The target is a DUF2384 domain-containing protein from Bacteroidota.

Target sequence: MLVREKQWLKLRQKLKDDFGKAPDVNAILFLIGIRELGKLKKKFTKEEKQDLMHIATCSILSVSGYYELKAVDQEGWPHWVAKKPLPVMDLIEQEDFLKDHIIRYFEEMELL

Starting binder sequence: MSKSERMLNFIILLILIAIVLQIAEAGDDVDEKTLERAYRIYKRLKKAGDENPKLLENAKEILMENPRFRRYYERQEQ

This is the structural model for those sequences.
Amino acid sequence: MLVREKQWLKLRQKLKDDFGKAPDVNAILFLIGIRELGKLKKKFTKEEKQDLMHIATCSILSVSGYYELKAVDQEGWPHWVAKKPLPVMDLIEQEDFLKDHIIRYFEEMELL
Amino acid sequence: MSKSERMLNFIILLILIAIVLQIAEAGDDVDEKTLERAYRIYKRLKKAGDENPKLLENAKEILMENPRFRRYYERQEQ
């Protein structure tokens, strides 16, 4: 059992305790994307949800140097540039990679 | 503010976002427990400070559009 798997279970339990259900990776990415955008609406379009998950993915992966913030446009959308290639991974490895980086993202927010 | 408080506030902000969207989707079907959680979390984040003031304002605006949340909020603020 990996140390990151235990940390992931703790995070999901914390969210379940406070929210009432444990969100999956995609749900967590969506929420992170809204926070990164800084705007909340009653309803996001399908395209906006995809964009929110994309900027969230870039943001969490930036803690390891895969992406770098280039600019924030006038509407508040961050624009990321890839800095190094992602490892070659199957679908299970990709999910674990994202979980690890979500954990690191929360740890980085604590660093002050 | 301590490191633990900052991390906890960030997680709680994500939870608020999720609950706000849940209440917006549920309309009149929202249960009392969800209204109570939304109120408690909103007030906690408001007290903690202004790291995300626009997002917190957006959250309150959306919540207050729900009549059941509006009545709950007004009752608590008496």

All structures and binding effects here are computed predictions rather than measurements.

## Mutant 1

Does D28P make the starting design a better binder? No, it is predicted to be no different. Neither aspartate nor proline at this binder loop position keeps in contact with the target. The starting design remains the parent, the best design so far.

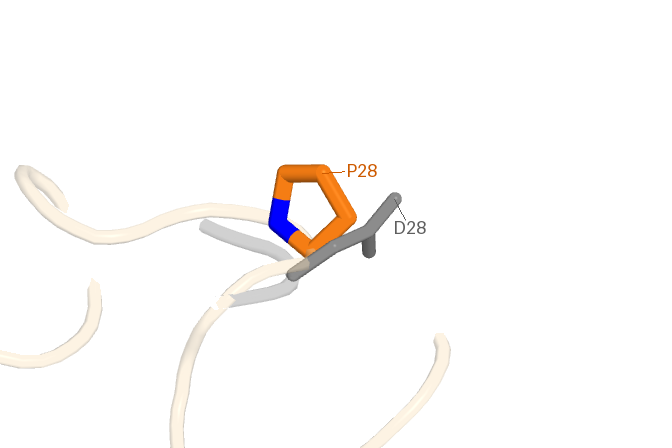
D28P, with the old side chain gray and the new one orange; target residues, blue in other close-ups, are too distant to appear. Dashes in these pictures mark polar contacts in a single prediction; some don't hold up in repeat predictions, and the text doesn't count them.

## Mutant 2

Would I15A/N52D disrupt binding to the target? No, it enhances predicted binding and becomes the parent.

In binder helix 1, Ile15 lies against target Leu15 and Asp18, whereas the smaller alanine meets Asp18 and Phe19. In a binder loop, Asn52 only grazes target Arg35, whereas the negatively charged aspartate forms a salt bridge with it. Binder Arg44 also pairs with target Asp18, binder Leu14 reaches target Phe19, and binder Lys54 no longer sits near the like-charged target Lys39. Closer fit and better charge matching may both help, but neither mutation can be credited alone.

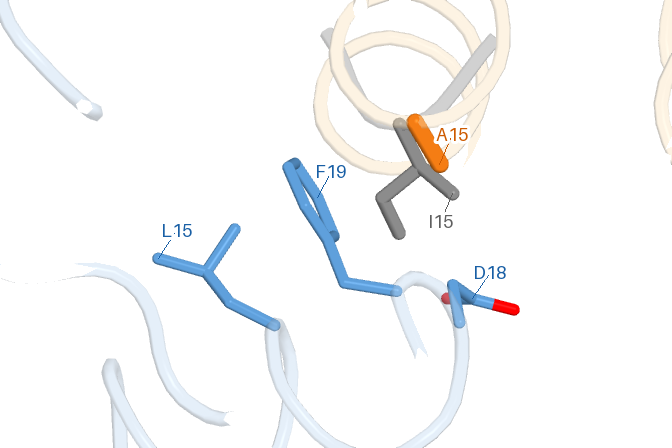
I15A with target Leu15, Asp18 and Phe19.

## Mutant 3

Does R6L leave binding better or worse than the parent's? Neither; predicted binding looks about equal. Arg6, in binder helix 1, touches target Leu112 and hydrogen-bonds to its backbone. Leucine gives this up, so the interaction seems dispensable. The parent stays.

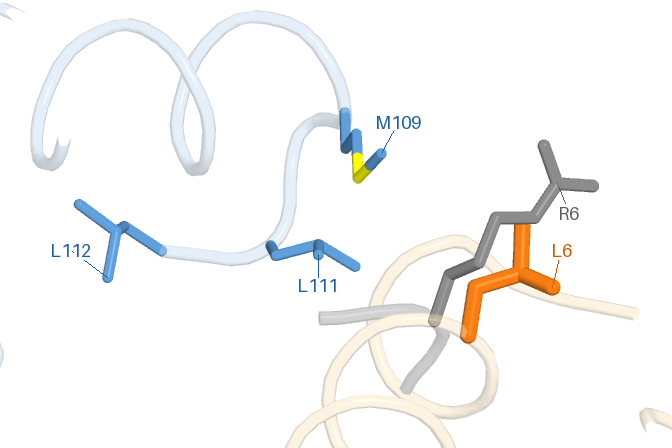
R6L with target Met109, Leu111 and Leu112.

## Mutant 4

Does M7L make the binder stickier? No, it is modelled as about equally sticky and is not kept. Either hydrophobic side chain rests against target Phe106 and Glu110 from binder helix 1.

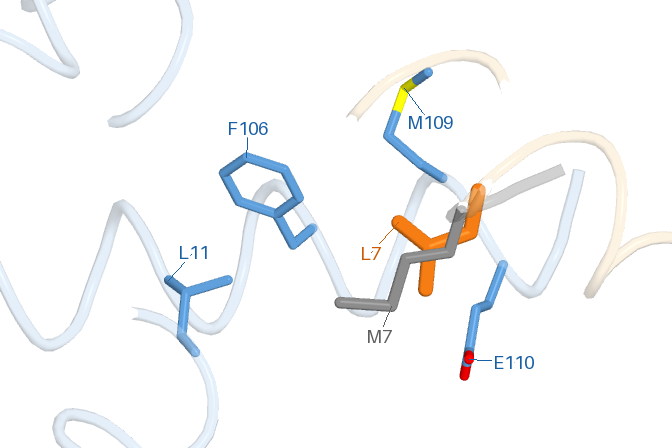
M7L with target Leu11, Phe106, Met109 and Glu110.

## Mutant 5

Does L13F/L21F make a better binder? No, a worse one in the prediction, so the parent stays.

In binder helix 1, position 13 keeps touching target Arg35, while position 21 adds target Ile34 and Phe44 to its neighbours Phe30 and Leu40. Binder Glu51 gains a salt bridge with target Arg35, but binder Arg44 loses its bridge to target Asp18. The bulkier rings may shift the binder unfavorably, though their effects cannot be separated.

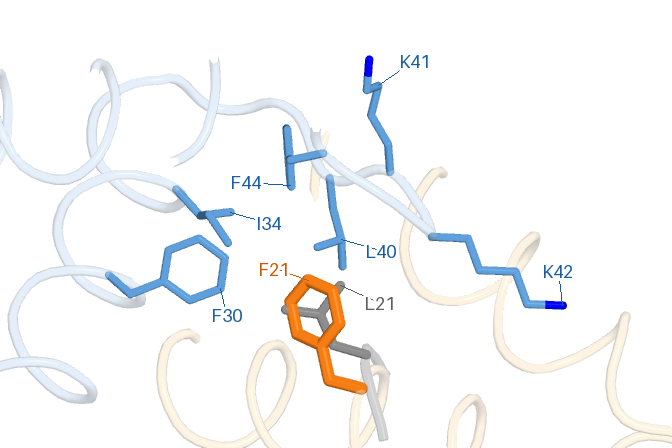
L21F with target Phe30, Ile34, Leu40 and Phe44.

## Mutant 6

Would I62N disrupt binding? Yes, predicted binding weakens, and the mutation is dropped. Ile62, in binder helix 3, lies along the target loop at Leu40, Lys41 and Lys42. Asparagine hydrogen-bonds to that loop's backbone but stays packed only against Lys41. Polar bonds apparently fail to replace isoleucine's nonpolar fit.

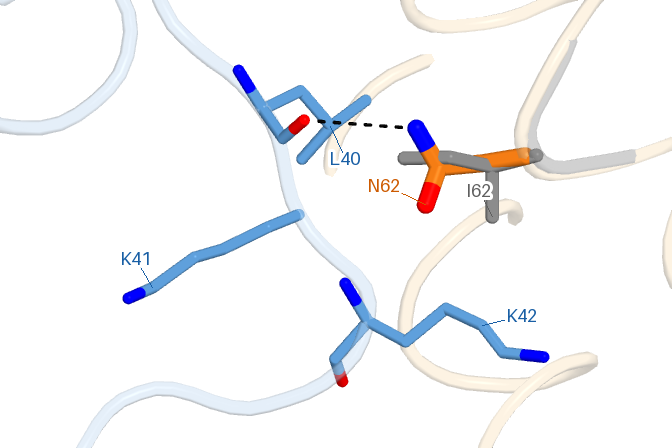
I62N with target Leu40, Lys41 and Lys42.

## Mutant 7

Does N58Q leave binding better or worse? Better, by prediction, and this mutant becomes the parent. In binder helix 3, both amides hydrogen-bond to the backbone of target Leu40, although glutamine no longer nestles against that residue. Binder Leu21 now reaches target Phe44. The longer side chain may preserve the bond while letting nearby residues settle.

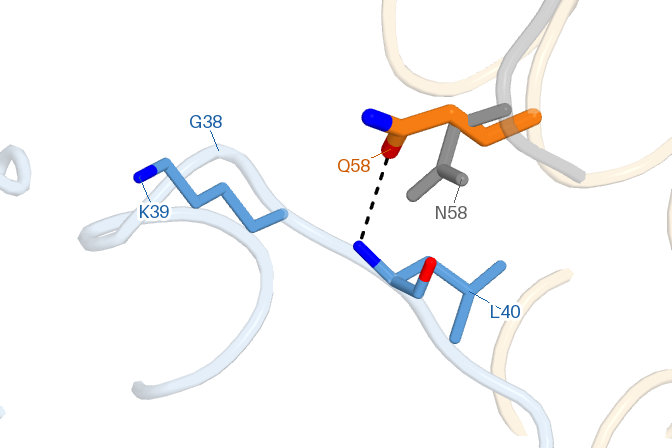
N58Q with target Gly38, Lys39 and Leu40.

## Mutant 8

Does I11Y make the binder stickier? No, it is computed to be less sticky and is discarded. Ile11, in binder helix 1, touches target Lys14 and Leu15. Tyrosine keeps these, reaches target Leu111, and hydrogen-bonds to Asp18 and the Lys14 backbone. However, binder Leu21 loses target Phe44, suggesting that accommodating the ring costs packing elsewhere.

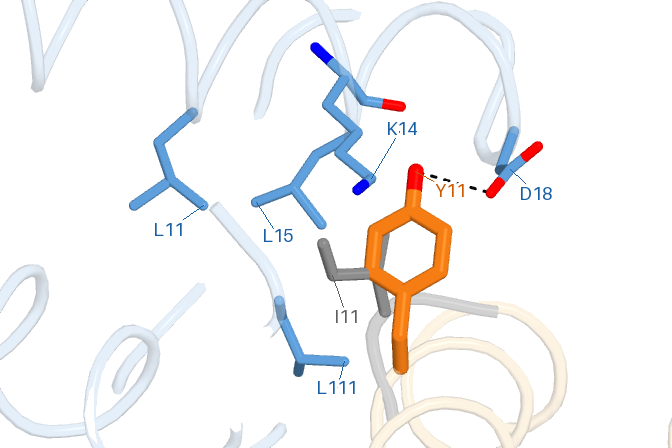
I11Y with target Lys14, Leu15, Asp18 and Leu111.

## Mutant 9

Does M7L/L21M make a better binder? No, it is predicted to be worse, so the parent stays. Binder position 7 moves from target Leu111 and Leu112 to Phe106 and Glu110. Binder Met21 keeps target Leu40 and Phe44 but loses Phe30. Since M7L is neutral in an earlier parent, suspicion falls on L21M.

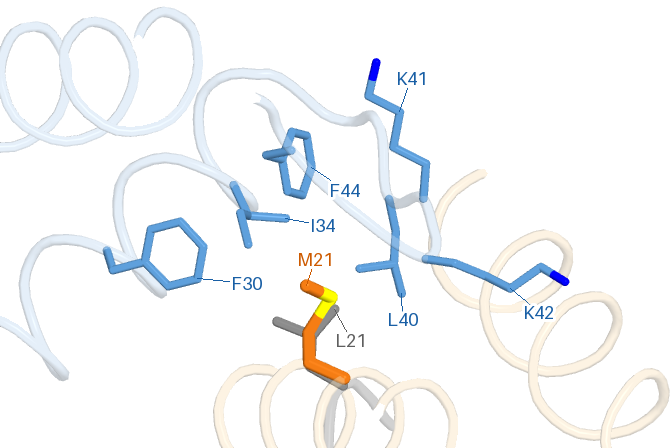
L21M with target Phe30, Leu40 and Phe44.

## Mutant 10

Would L55Y disrupt binding? Yes, modelled binding suffers, and the mutation is dropped. Leu55, in binder helix 3, covers target Arg35, Gly38 and Lys39. Tyrosine instead lies against target Gly38 and Leu40 and hydrogen-bonds to the backbones of Ile34 and Arg35. Binder Asp52 loses its salt bridge and binder Leu21 leaves target Leu40, which probably outweighs the new bonds.

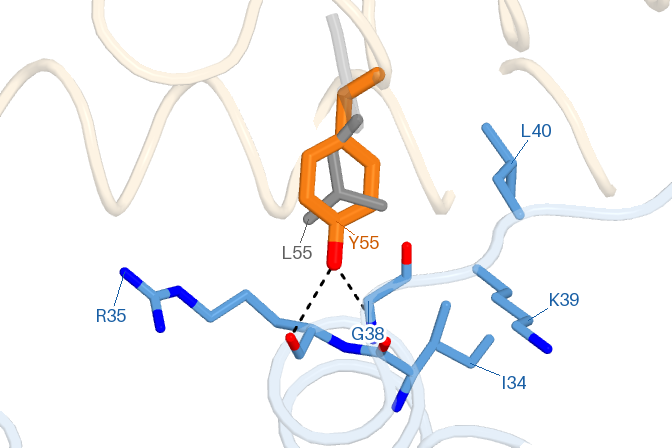
L55Y with target Ile34, Arg35, Gly38, Lys39 and Leu40.

## Mutant 11

Does M7L alone leave the current parent binding better or worse? Neither; predicted binding is about equal, and Met7 stays. Leucine again trades target Leu111 and Leu112 for Phe106 and Glu110. This points to L21M as the harmful part of M7L/L21M, perhaps because branched leucine fits beside target Phe30 better than flexible methionine.

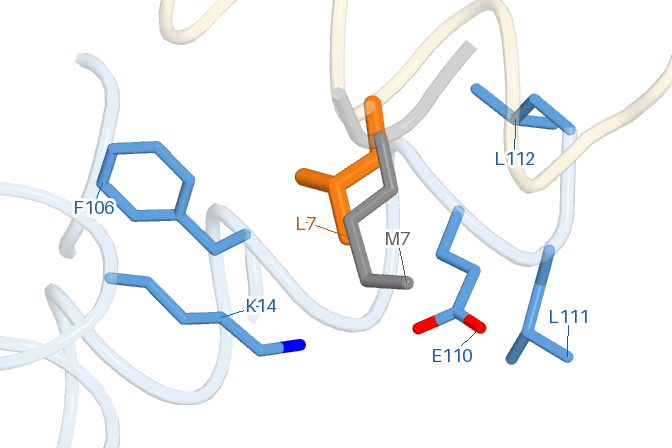
M7L with target Phe106, Glu110, Leu111 and Leu112.

## Mutant 12

Does I12G make the binder stickier? Yes, it is predicted to be stickier and becomes the parent. Ile12, in binder helix 1, only brushes target Asp18, whereas glycine hydrogen-bonds to it through the backbone. Binder Met7, Ile11 and Ile17 gain contact with target Lys14, Asp18 and Leu40, respectively. Glycine usually destabilizes helices, but here removing the side chain may allow a closer approach.

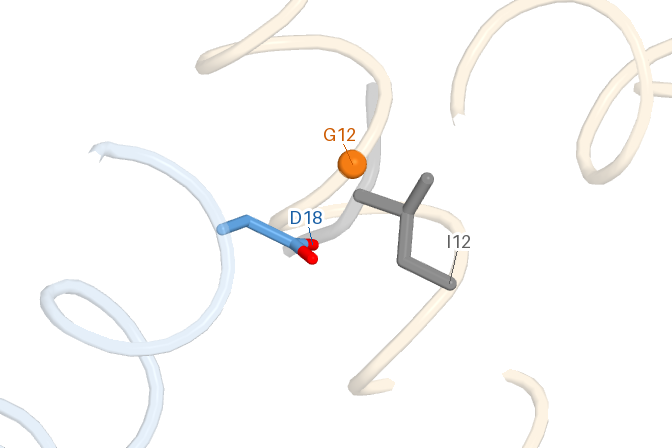
I12G with target Asp18.

## Mutant 13

Does I17M make a better binder? No, computed binding is much the same, and the parent stays. From binder helix 1, either side chain covers the hydrophobic target residues Leu31, Ile34 and Leu40, suggesting some tolerance of shape.

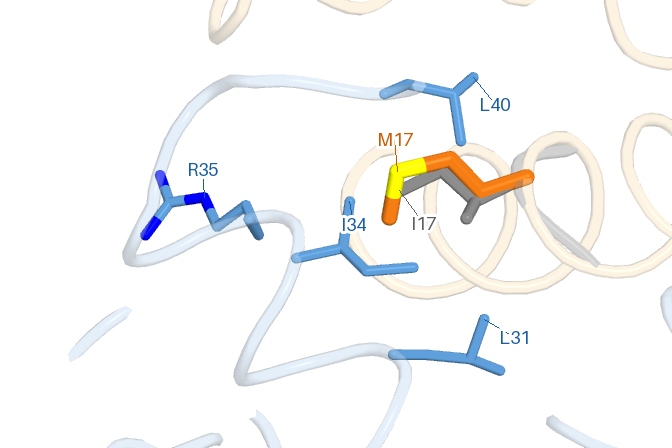
I17M with target Leu31, Ile34, Arg35 and Leu40.

## Mutant 14

Would R44N disrupt binding? Yes, predicted binding is far worse, so Arg44 stays. From binder helix 2, arginine forms a salt bridge with target Asp18, while the short, neutral asparagine makes no lasting contact. Binder Ile11 and Gly12 also lose target Asp18, and binder Leu14 loses target Phe19. The bridge appears to anchor this whole region.

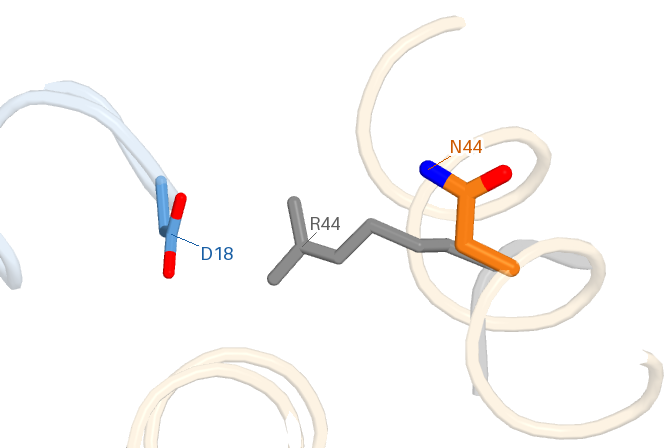
R44N with target Asp18.

## Mutant 15

Does K3N leave binding better or worse? Neither; it is modelled as about equal, and the parent stays. Lys3, early in binder helix 1, skims target Glu110 and Leu111. Asparagine sits against both and hydrogen-bonds to the Glu110 backbone, while binder Met7 loses target Lys14, possibly offsetting the gain.

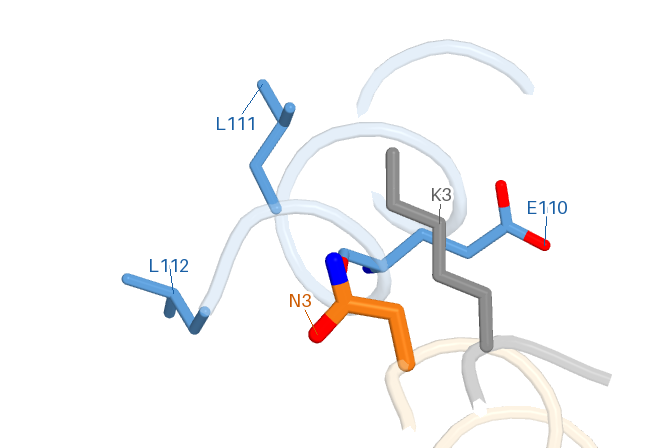
K3N with target Glu110, Leu111 and Leu112.

## Mutant 16

Does K3R make the binder stickier? No, it is expected to be about equally sticky and is not kept. Arginine brings the same gains and loss as asparagine, so charge at this position seems to matter little.

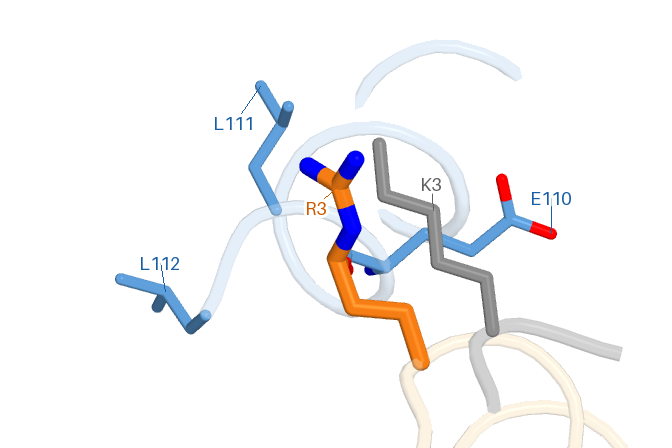
K3R with target Glu110, Leu111 and Leu112.

## Mutant 17

Does F10W/L55P make a better binder? No, a far worse one by prediction, and both mutations are dropped.

In binder helix 1, tryptophan keeps Phe10's contacts with target Arg35, Tyr105, Phe106 and Met109 and adds Leu111. Binder Pro55 loses leucine's hold on the target. Binder Ile11 and Gly12 also part from target Asp18, and binder Leu14 from target Phe19. Proline may distort helix 3, but tryptophan's bulk could contribute too.

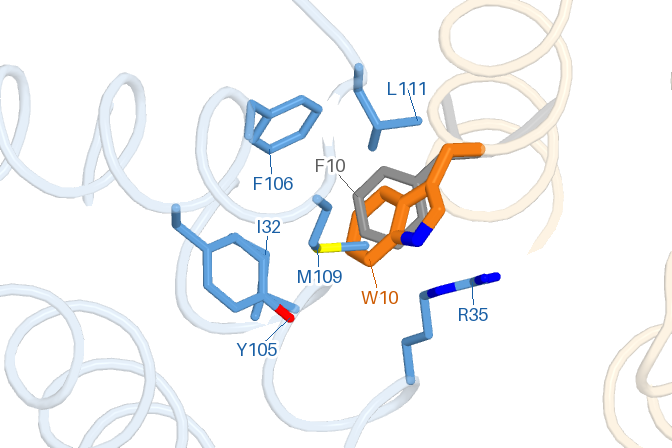
F10W with target Arg35, Tyr105, Phe106, Met109 and Leu111.

## Mutant 18

Would I62W disrupt binding? Yes, predicted binding weakens, so the parent stays. Tryptophan touches target Leu40, Lys41 and Lys42 as isoleucine does, but binder Val20 and Leu21 lose target Leu40, and Leu21 also loses target Phe44. The large ring may wedge the target loop away from binder helix 1.

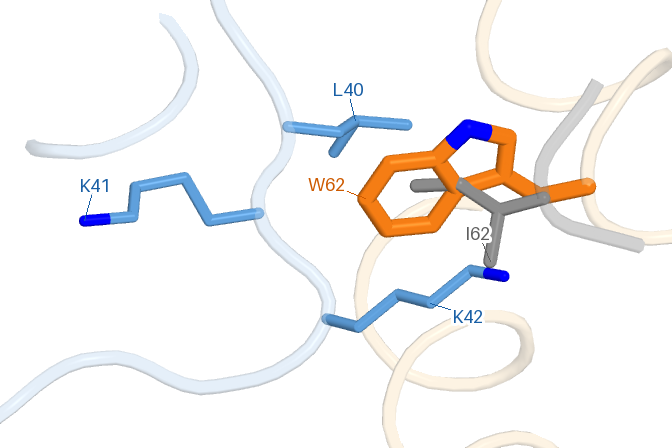
I62W with target Leu40, Lys41 and Lys42.

## What the target wants

The best design carries I12G/I15A/N52D/N58Q. It is predicted to bind far better than the start, with a confidently modelled interface.

Final binder sequence: MSKSERMLNFIGLLALIAIVLQIAEAGDDVDEKTLERAYRIYKRLKKAGDEDPKLLEQAKEILMENPRFRRYYERQEQ

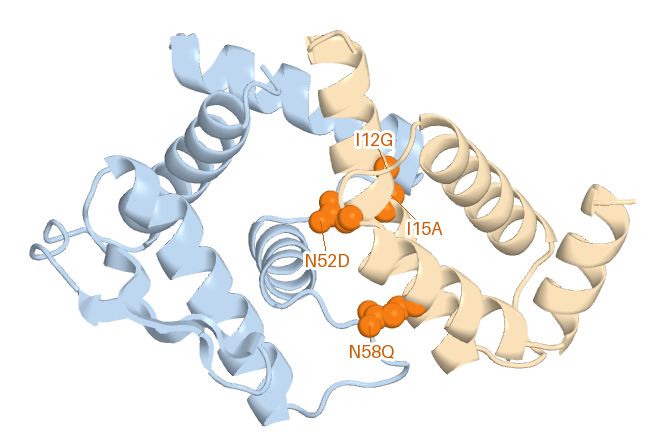
The final complex, with the target pale blue, the binder pale orange and side chains that differ from the start as orange spheres.

The predictions favor a hydrophobic binder helix flanked by matched charges. Binder Phe10, Ile11, Leu14, Ile17, Ala18 and Leu21 cover a target surface that includes Phe19, Phe30, Leu31 and Phe106. Target Asp18 is best served by arginine at binder position 44 and glycine at 12. A small alanine at binder position 15 and an aspartate at 52, facing target Arg35, are favored as a pair.

Along the target loop from Gly38 to Lys42, the predictions favor medium-sized aliphatic residues at binder positions 21, 55 and 62, with glutamine at 58 bonding to the backbone. The substitutions tried at binder positions 3, 6, 7, 17 and 28 matter little.

They argue against losing the binder's Arg44, placing large aromatics at 11, 55 or 62, or putting asparagine at 62, and less directly against replacing Leu21 or introducing proline at 55. Extra local contacts tend not to improve predicted binding when they cost a salt bridge or packing elsewhere.